# Changes to a minibinder against a YlbF family regulator

The target is a YlbF family regulator from Phycisphaerae, or possibly one domain of it.

Target sequence: MQGIENLLDQARRLGQSIAQNERVQAFFAARDAVHHDPSAQALLKDYMSHVDKLRGLEAGGKPIEVADKHRLGELEQAMAHNDPLKDLMRTQADYVELMTRVNQALEACLGGGEAAA

Starting binder sequence: MSPEELRQFQAGFRQAMENIANGDFEKLVVDNPLYTEEDKEELRRILAAGEKAAEEAEDFFNRVYMRVMMQAFMEENPGSVDVDDFLDFLERSV

Predicted complex (target, then binder):
Amino acid sequence: MQGIENLLDQARRLGQSIAQNERVQAFFAARDAVHHDPSAQALLKDYMSHVDKLRGLEAGGKPIEVADKHRLGELEQAMAHNDPLKDLMRTQADYVELMTRVNQALEACLGGGEAAA
Amino acid sequence: MSPEELRQFQAGFRQAMENIANGDFEKLVVDNPLYTEEDKEELRRILAAGEKAAEEAEDFFNRVYMRVMMQAFMEENPGSVDVDDFLDFLERSV
Repeated sequence: MQGIENLLDQARRLGQSIAQNERVQAFFAARDAVHHDPSAQALLKDYMSHVDKLRGLEAGGKPIEVADKHRLGELEQAMAHNDPLKDLMRTQADYVELMTRVNQALEACLGGGEAAA
Repeated sequence: MSPEELRQFQAGFRQAMENIANGDFEKLVVDNPLYTEEDKEELRRILAAGEKAAEEAEDFFNRVYMRVMMQAFMEENPGSVDVDDFLDFLERSV
């Protein structure tokens, strides 16, 4: 019982350290920026709706028109120039790299870290 | 796509952005299977043009990253067009 509580305390401290990490803070800030930016919200929603439309056409065996392909390209380019969405993608990639390394460090210890130490 | 393929793609994206920032364009490689043949040809054209290569290469990698992440999201969340679901996916995909 006390051993479990100590384990949870350590997990909580690790979580706090992760939350204070520069990459994690940058990613959460980029998420918040997208949440509060009407232009980024509209672009992302338009892109998602258009991709879903095209996937539906393909699933139904229907042709994808030239105008649909041009629209897709226009949305992709607009998102690539939208600063909040650029920041979201860049910080997300950095966040994933950090969390992958954290998870690998934990897994390494569980695979025999106590015995190897 | 597999989680391992996606992670390798994301790592490649990070390296590409760093190489662009350092001016190391000869190190820009798109070997990951998630790049299409059209993507590979486009990057070659961008680099061959020389002028504005940094800006155009950065735009290229951003466009492909967004496309690949959306594809991964829609594979796990068929039919969703909810922005919040996509943002949650970006957080949970670790």

Every structure and outcome here is a computed prediction, and none comes from an assay.

## R7L and M74F

The binder's R7, in helix 1, only grazes target T100, while its M74, in helix 3, rests on target M48, V51 and R55. Carrying R7L and M74F, the binder is predicted to bind less well than the starting design, which remains the working design.

L7 reaches target A93 and V96, and F74 adds target D52. However, binder F13 and R14 lose target A93, so the new contacts may come at the cost of how helix 1 sits.

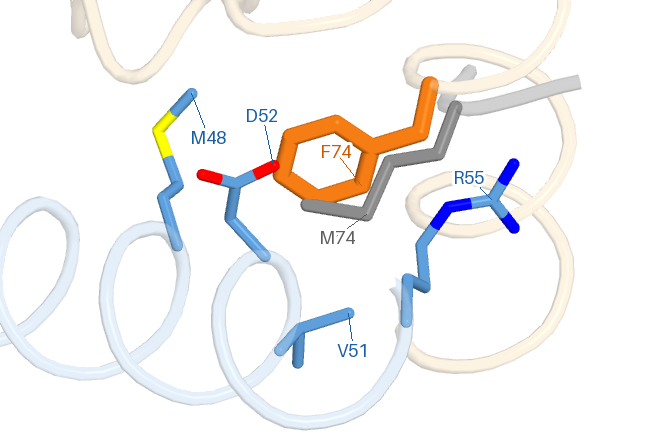
M74F beside target M48, V51, D52 and R55, with the old side chain gray, the new one orange and target residues blue. Each close-up shows one of several predicted models, with close polar atoms joined by dashes; some don't hold up in repeat predictions, and the text doesn't count them.

## M69E and F73I

In helix 3, M69 brushes target Q92 and F73 packs against target M48. Swap in M69E and F73I and the binder ends up much weaker in the prediction, so neither is kept.

E69 lies against target M89, which I73 hardly reaches. Losing the ring on target M48 and placing a charge beside a methionine could both contribute.

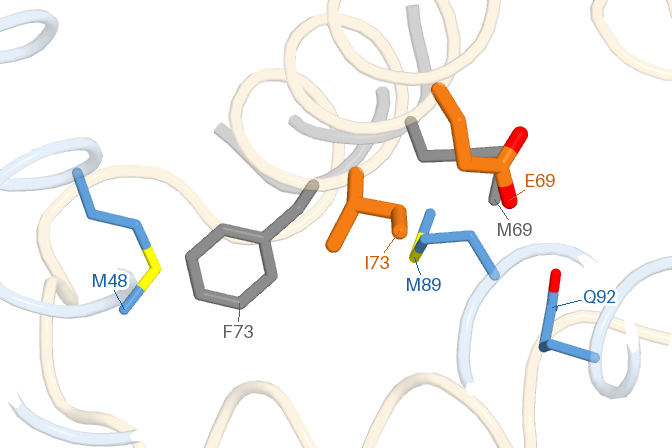
M69E and F73I with target M48, M89 and Q92.

## S80M and V94M

Loop residue S80 skims target M48. The binder's terminal V94 packs against target Y95, V96 and M99, with a backbone hydrogen bond to N103. For S80M and V94M, the predicted call is no real difference, and the working design stands.

M80 makes no more contact than the serine, and M94 only brushes target V96 and N103. The terminal contacts appear dispensable.

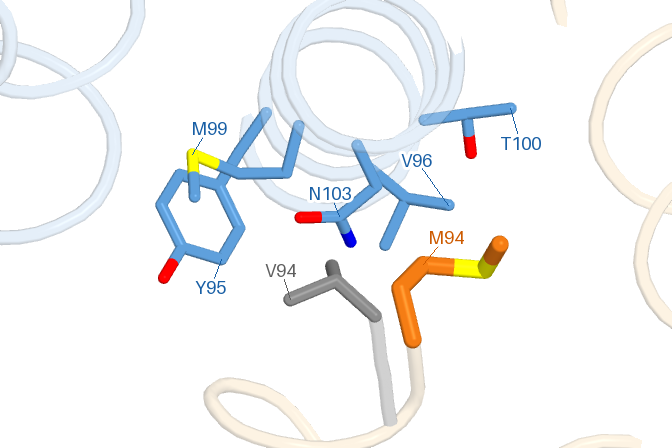
V94M with target Y95, V96, M99, T100 and N103.

## R14E and M74R

R14, in helix 1, lies along target A93, D94 and E97, near R23, and forms a salt bridge with D94. Binder M74 covers target M48, V51 and R55. Here is the call for R14E and M74R: predicted binding is down, and both are dropped.

E14 hydrogen-bonds to the backbone of target D94 but sits near its negative charge, while R74 approaches the positive target R55. Like-charge repulsion at either site is a plausible cause.

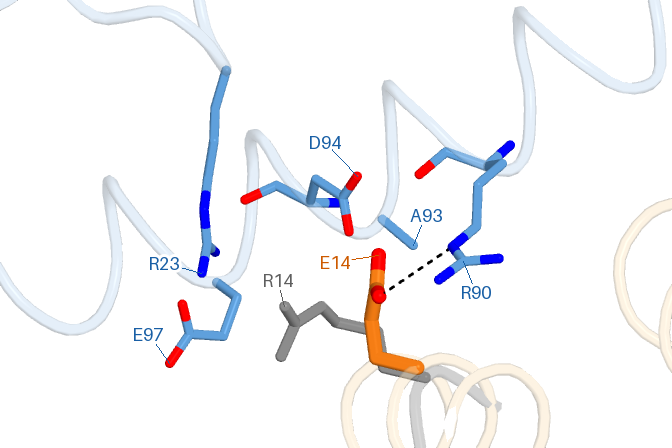
R14E with target R23, R90, A93, D94 and E97.

## R14V and L87Q

Binder R14 pairs with target D94, and L87, in helix 4, nestles against target V34, H35 and L88. With R14V and L87Q, predicted binding is greatly impaired, and the candidate is discarded.

V14 has no stable contact, and Q87 trades nonpolar packing for a hydrogen bond to the backbone of target R31. The lost salt bridge, the lost packing or both may be responsible.

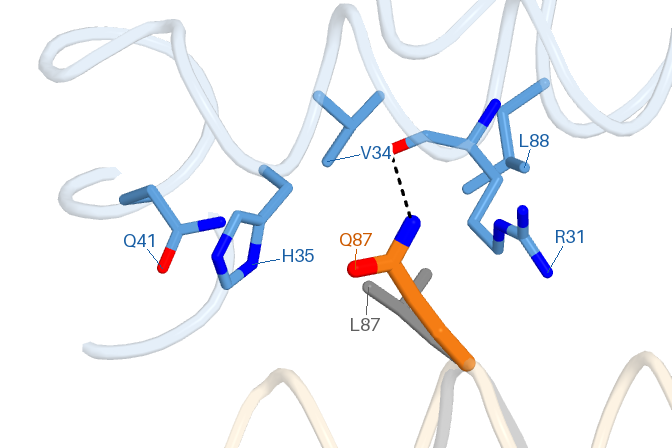
L87Q with target R31, V34, H35, Q41 and L88.

## F13M and L90N

F13, in helix 1, rests on target R90 and A93. L90, in helix 4, packs against target F27, L88 and Q92, and its backbone hydrogen-bonds to Q92. Swap in F13M and L90N and the modelled binder ends up far weaker; neither carries forward.

The complex cannot be placed with confidence, so the new contacts are unknown. Disturbing hydrophobic packing on two helices at once may be too much.

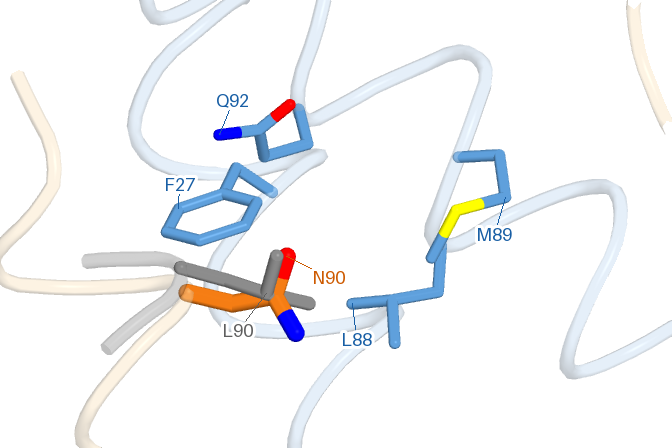
L90N with target F27, L88, M89 and Q92.

## Y65F and V81I

Y65, in helix 3, packs against target M89 and A93 and hydrogen-bonds to Q92. Loop residue V81 touches target M48 and D52. Y65F and V81I draw a call of about equal predicted binding, leaving the working design as it is.

Both new side chains keep the same packing partners. The bond to target Q92 goes with the tyrosine hydroxyl, which suggests that bond is not essential.

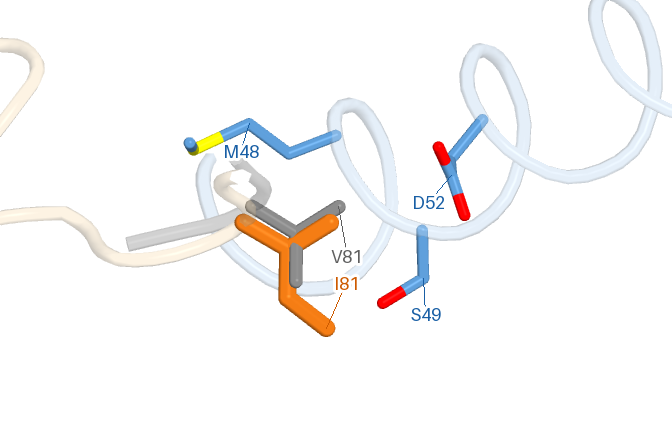
V81I with target M48, S49 and D52.

## Y65D and L90N

Binder Y65 covers target M89 and A93, and binder L90 sits against target F27, L88 and Q92. The call for Y65D and L90N is that predicted binding is sharply down, and both are set aside.

D65 scarcely reaches target Q92 and A93. N90 hydrogen-bonds to target Q92 but leaves F27 and L88. Small polar side chains probably cannot replace the nonpolar surface lost.

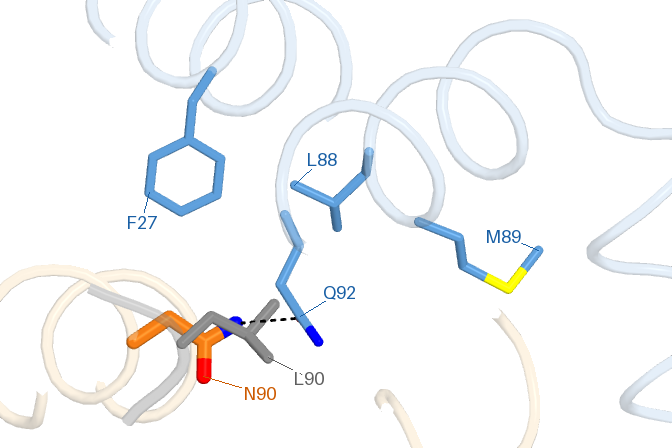
L90N with target F27, L88, M89 and Q92.

## R7L and D59Y

Binder R7 grazes target T100, and D59, in helix 3, touches and hydrogen-bonds to target H81. Carrying R7L and D59Y, the binder shows impaired binding in the model, so the working design stays.

Y59 spreads over target Q77, A80 and H81. L7 again reaches target A93 and V96 as binder F13 and R14 lose A93. The repeat casts suspicion on R7L, though those losses also occur without it.

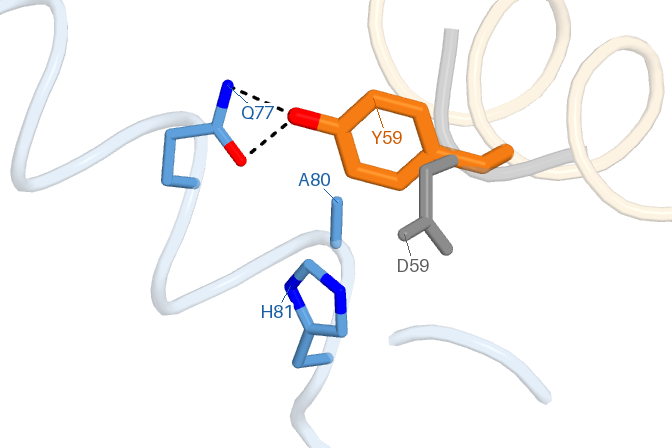
D59Y with target Q77, A80 and H81.

## Y65M and F73K

These aromatic residues of helix 3 face target M89 and A93 (binder Y65) and target M48 (binder F73). Swap in Y65M and F73K and the binder is expected to end up much weaker. Neither is retained.

M65 holds only target M89, and K73 makes little contact with target M48. Flexible chains, one of them charged, seem poor substitutes for rings on this methionine-rich surface.

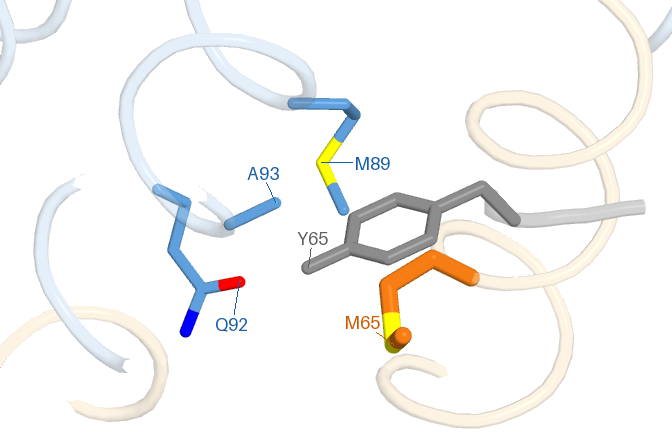
Y65M with target M89, Q92 and A93.

## Q10M and R14E

In helix 1, Q10 hydrogen-bonds to target Q92 and R14 pairs with target D94. For Q10M and R14E, the computed call is far worse, and the candidate is dropped.

No reliable binding pose emerges. Removing the hydrogen bond while reversing the charge opposite target D94 may leave helix 1 poorly anchored.

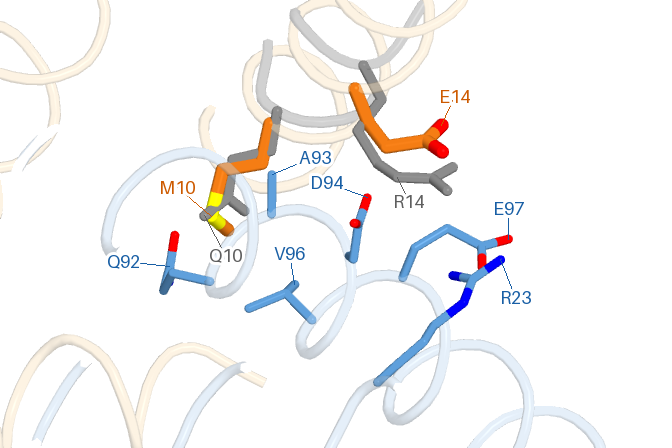
R14E and Q10M with target R23, Q92, A93, D94, V96 and E97.

## R14I and L90I

Binder R14 forms its salt bridge with target D94, while binder L90 packs against target F27, L88 and Q92. Here is the call for R14I and L90I: predicted binding falls steeply, and neither is kept.

I90 retains the leucine's contacts, whereas I14 makes no lasting ones. That points toward the loss of the arginine, although a poorer fit of the branched I90 cannot be excluded.

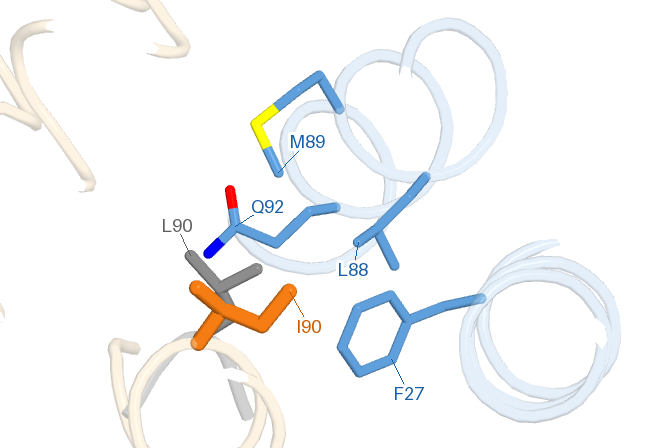
L90I with target F27, L88, M89 and Q92.

## D59L and N62T

In helix 3, D59 hydrogen-bonds to target H81, and N62 only skims target A80 and K86. Carrying D59L and N62T, the binder is improved in predicted binding and becomes the working design.

L59 packs against target H81 without the hydrogen bond, T62 settles against target K86, and binder R63 gains a salt bridge to target E76. Modestly sized, less polar side chains may suit this patch, but the credit cannot be divided.

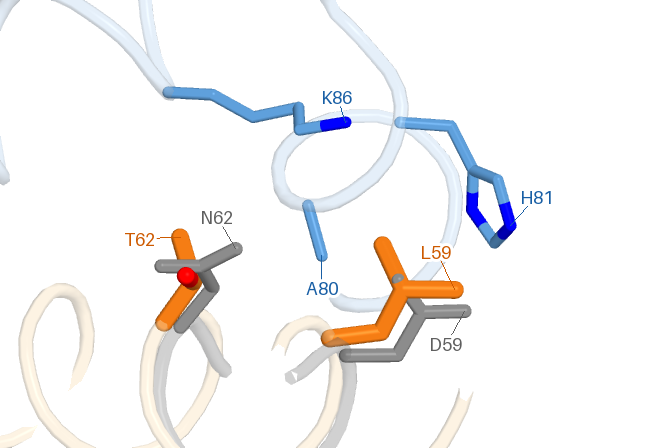
D59L and N62T with target A80, H81 and K86.

## K40R and M66L

K40, in helix 2, has no stable target contact. M66, in helix 3, lies against target M79, A80, L85 and M89. Swap in K40R and M66L and the binder ends up stronger in the prediction, so both join the working design.

R40 also stays off the target, and L66 touches just target M79 and M89. Binder T62 now reaches target A80 and binder R67 reaches target E76, but other contacts disappear, and the gain has no clear structural explanation.

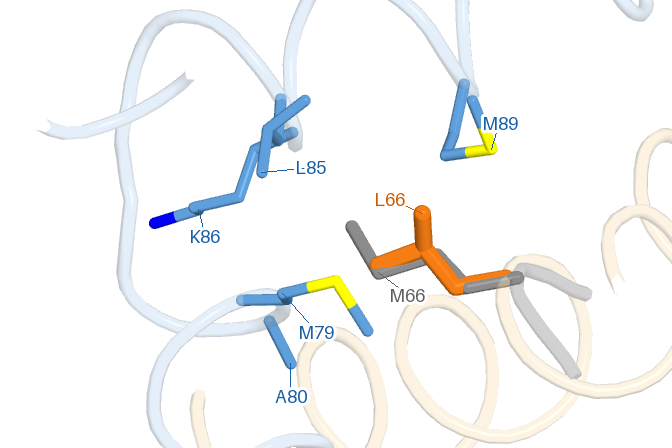
M66L with target M79, A80, L85, K86 and M89.

## V81D and S93F

Both sit in binder loops, V81 against target M48 and S93 hydrogen-bonded to target Q92. The predicted call for V81D and S93F is no appreciable difference, and neither is adopted.

D81 only brushes target K45 and M48, while F93 gives up the hydrogen bond and packs against target M99. These positions may be tolerant, or the effects may cancel.

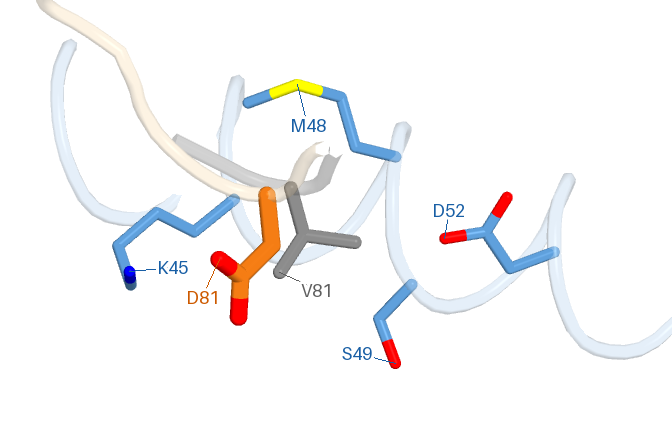
V81D with target K45, M48, S49 and D52.

## Q10L and R14I

Binder Q10 hydrogen-bonds to target Q92 and touches V96, and binder R14 still pairs with target D94. For Q10L and R14I, the call is a large drop in predicted binding, so both are discarded.

L10 packs against target A93 and V96, and I14 against target A93 and E97. Nonpolar contact apparently does not make up for the polar links of helix 1.

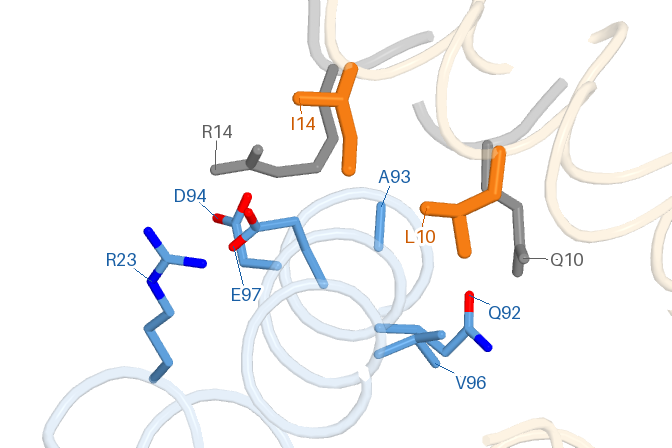
R14I and Q10L with target R23, Q92, A93, D94, V96 and E97.

## T62V and L66M

In helix 3, T62 touches target A80, K86 and M89, and L66 touches target M79 and M89. With T62V and L66M, predicted binding is essentially unchanged, and the working design keeps T62 and L66.

V62 matches the threonine's contacts, and M66 regains target A80 and L85. The threonine hydroxyl seems unnecessary, and leucine shows no clear advantage over methionine in this setting.

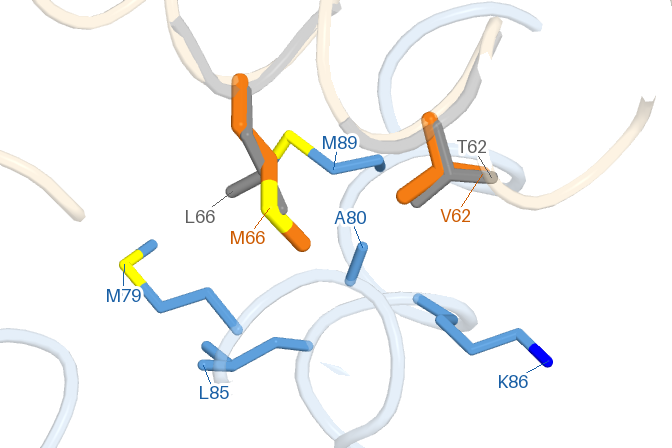
L66M and T62V with target M79, A80, L85, K86 and M89.

## M74E and V83A

Binder M74 now rests on target V51 and D52, while V83, in helix 4, contacts target Q41, L44, K45 and M48. Swap in M74E and V83A and the binder is predicted to bind much like the working design, which stays.

E74 keeps target V51 and forms a salt bridge with R55, while A83 holds only target L44. The charge pair may offset lost packing, or neither site may matter much.

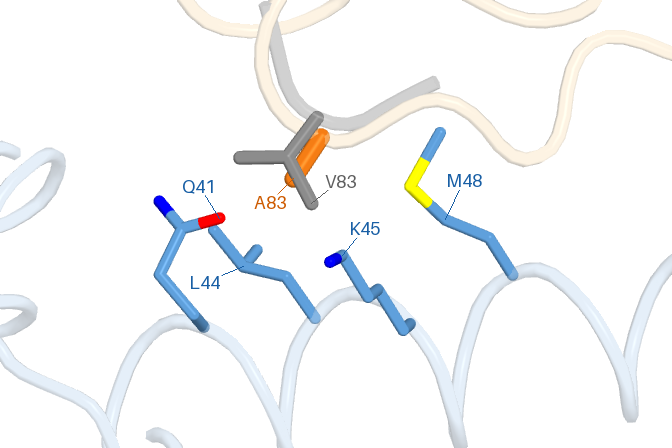
V83A with target Q41, L44, K45 and M48.

## M74D and E91I

Binder M74 touches target V51 and D52. E91, in helix 4, packs against target F27, pairs with R31 and makes a backbone hydrogen bond to Y95. M74D and E91I get a call of roughly level predicted binding and are not carried forward.

D74 forms a salt bridge with target R55. I91 packs against target F27, F28 and R31 and keeps the backbone bond. Packing and charge pairing trade places at each site, perhaps evenly.

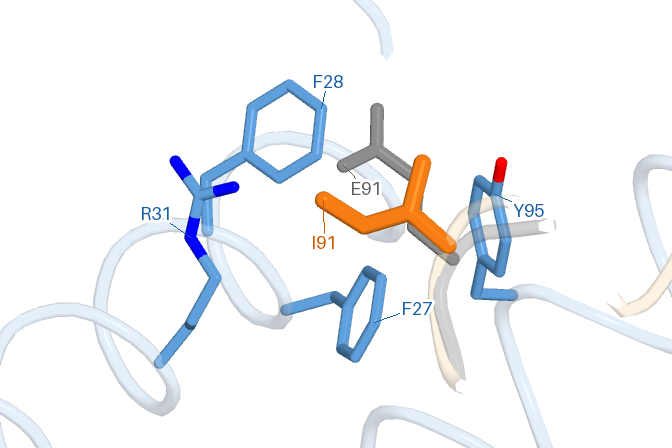
E91I with target F27, F28, R31 and Y95.

## The resulting design

The best design carries K40R, D59L, N62T and M66L. It is predicted to bind far better than the start, with a confidently modelled interface.

Final binder sequence: MSPEELRQFQAGFRQAMENIANGDFEKLVVDNPLYTEEDREELRRILAAGEKAAEEAELFFTRVYLRVMMQAFMEENPGSVDVDDFLDFLERSV

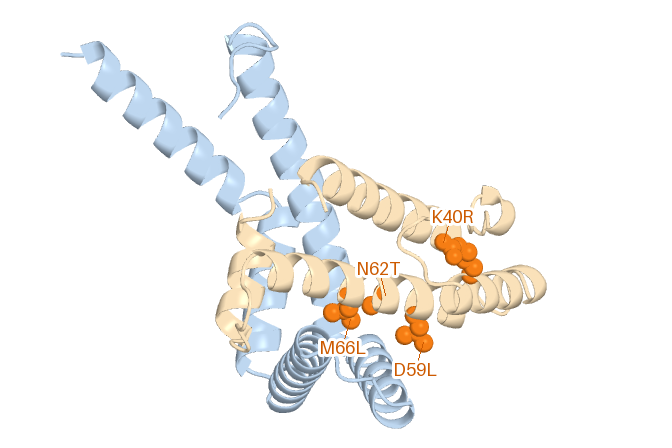
The whole final complex, with the target pale blue, the binder pale orange and the side chains that differ from the start as orange spheres.

## What the target wants from a binder

Because changes come in pairs, single-position preferences are inferences. On binder helix 1, the predictions favor R14 opposite target D94, Q10 bonded to target Q92, and F13 against target R90 and A93. Every candidate replacing R14 is predicted to be weaker, as are both carrying R7L.

On helix 3, they favor aromatic rings at binder 65 and 73, over target M89 and M48. Leucine at binder 59 with threonine or valine at 62 suits the patch around target A80, H81 and K86, and binder 66 accepts leucine or methionine. On helix 4, they favor keeping L87 and L90 against the nonpolar surface of target F27, V34 and L88.

Binder positions 80, 81, 83, 91, 93 and 94 appear more forgiving, and 74 tolerates an acid near target R55. The predictions argue against like charges facing target D94 or R55, against polar replacements at binder 65, 73, 87 and 90, and against trading the polar links of helix 1 for hydrophobic contact.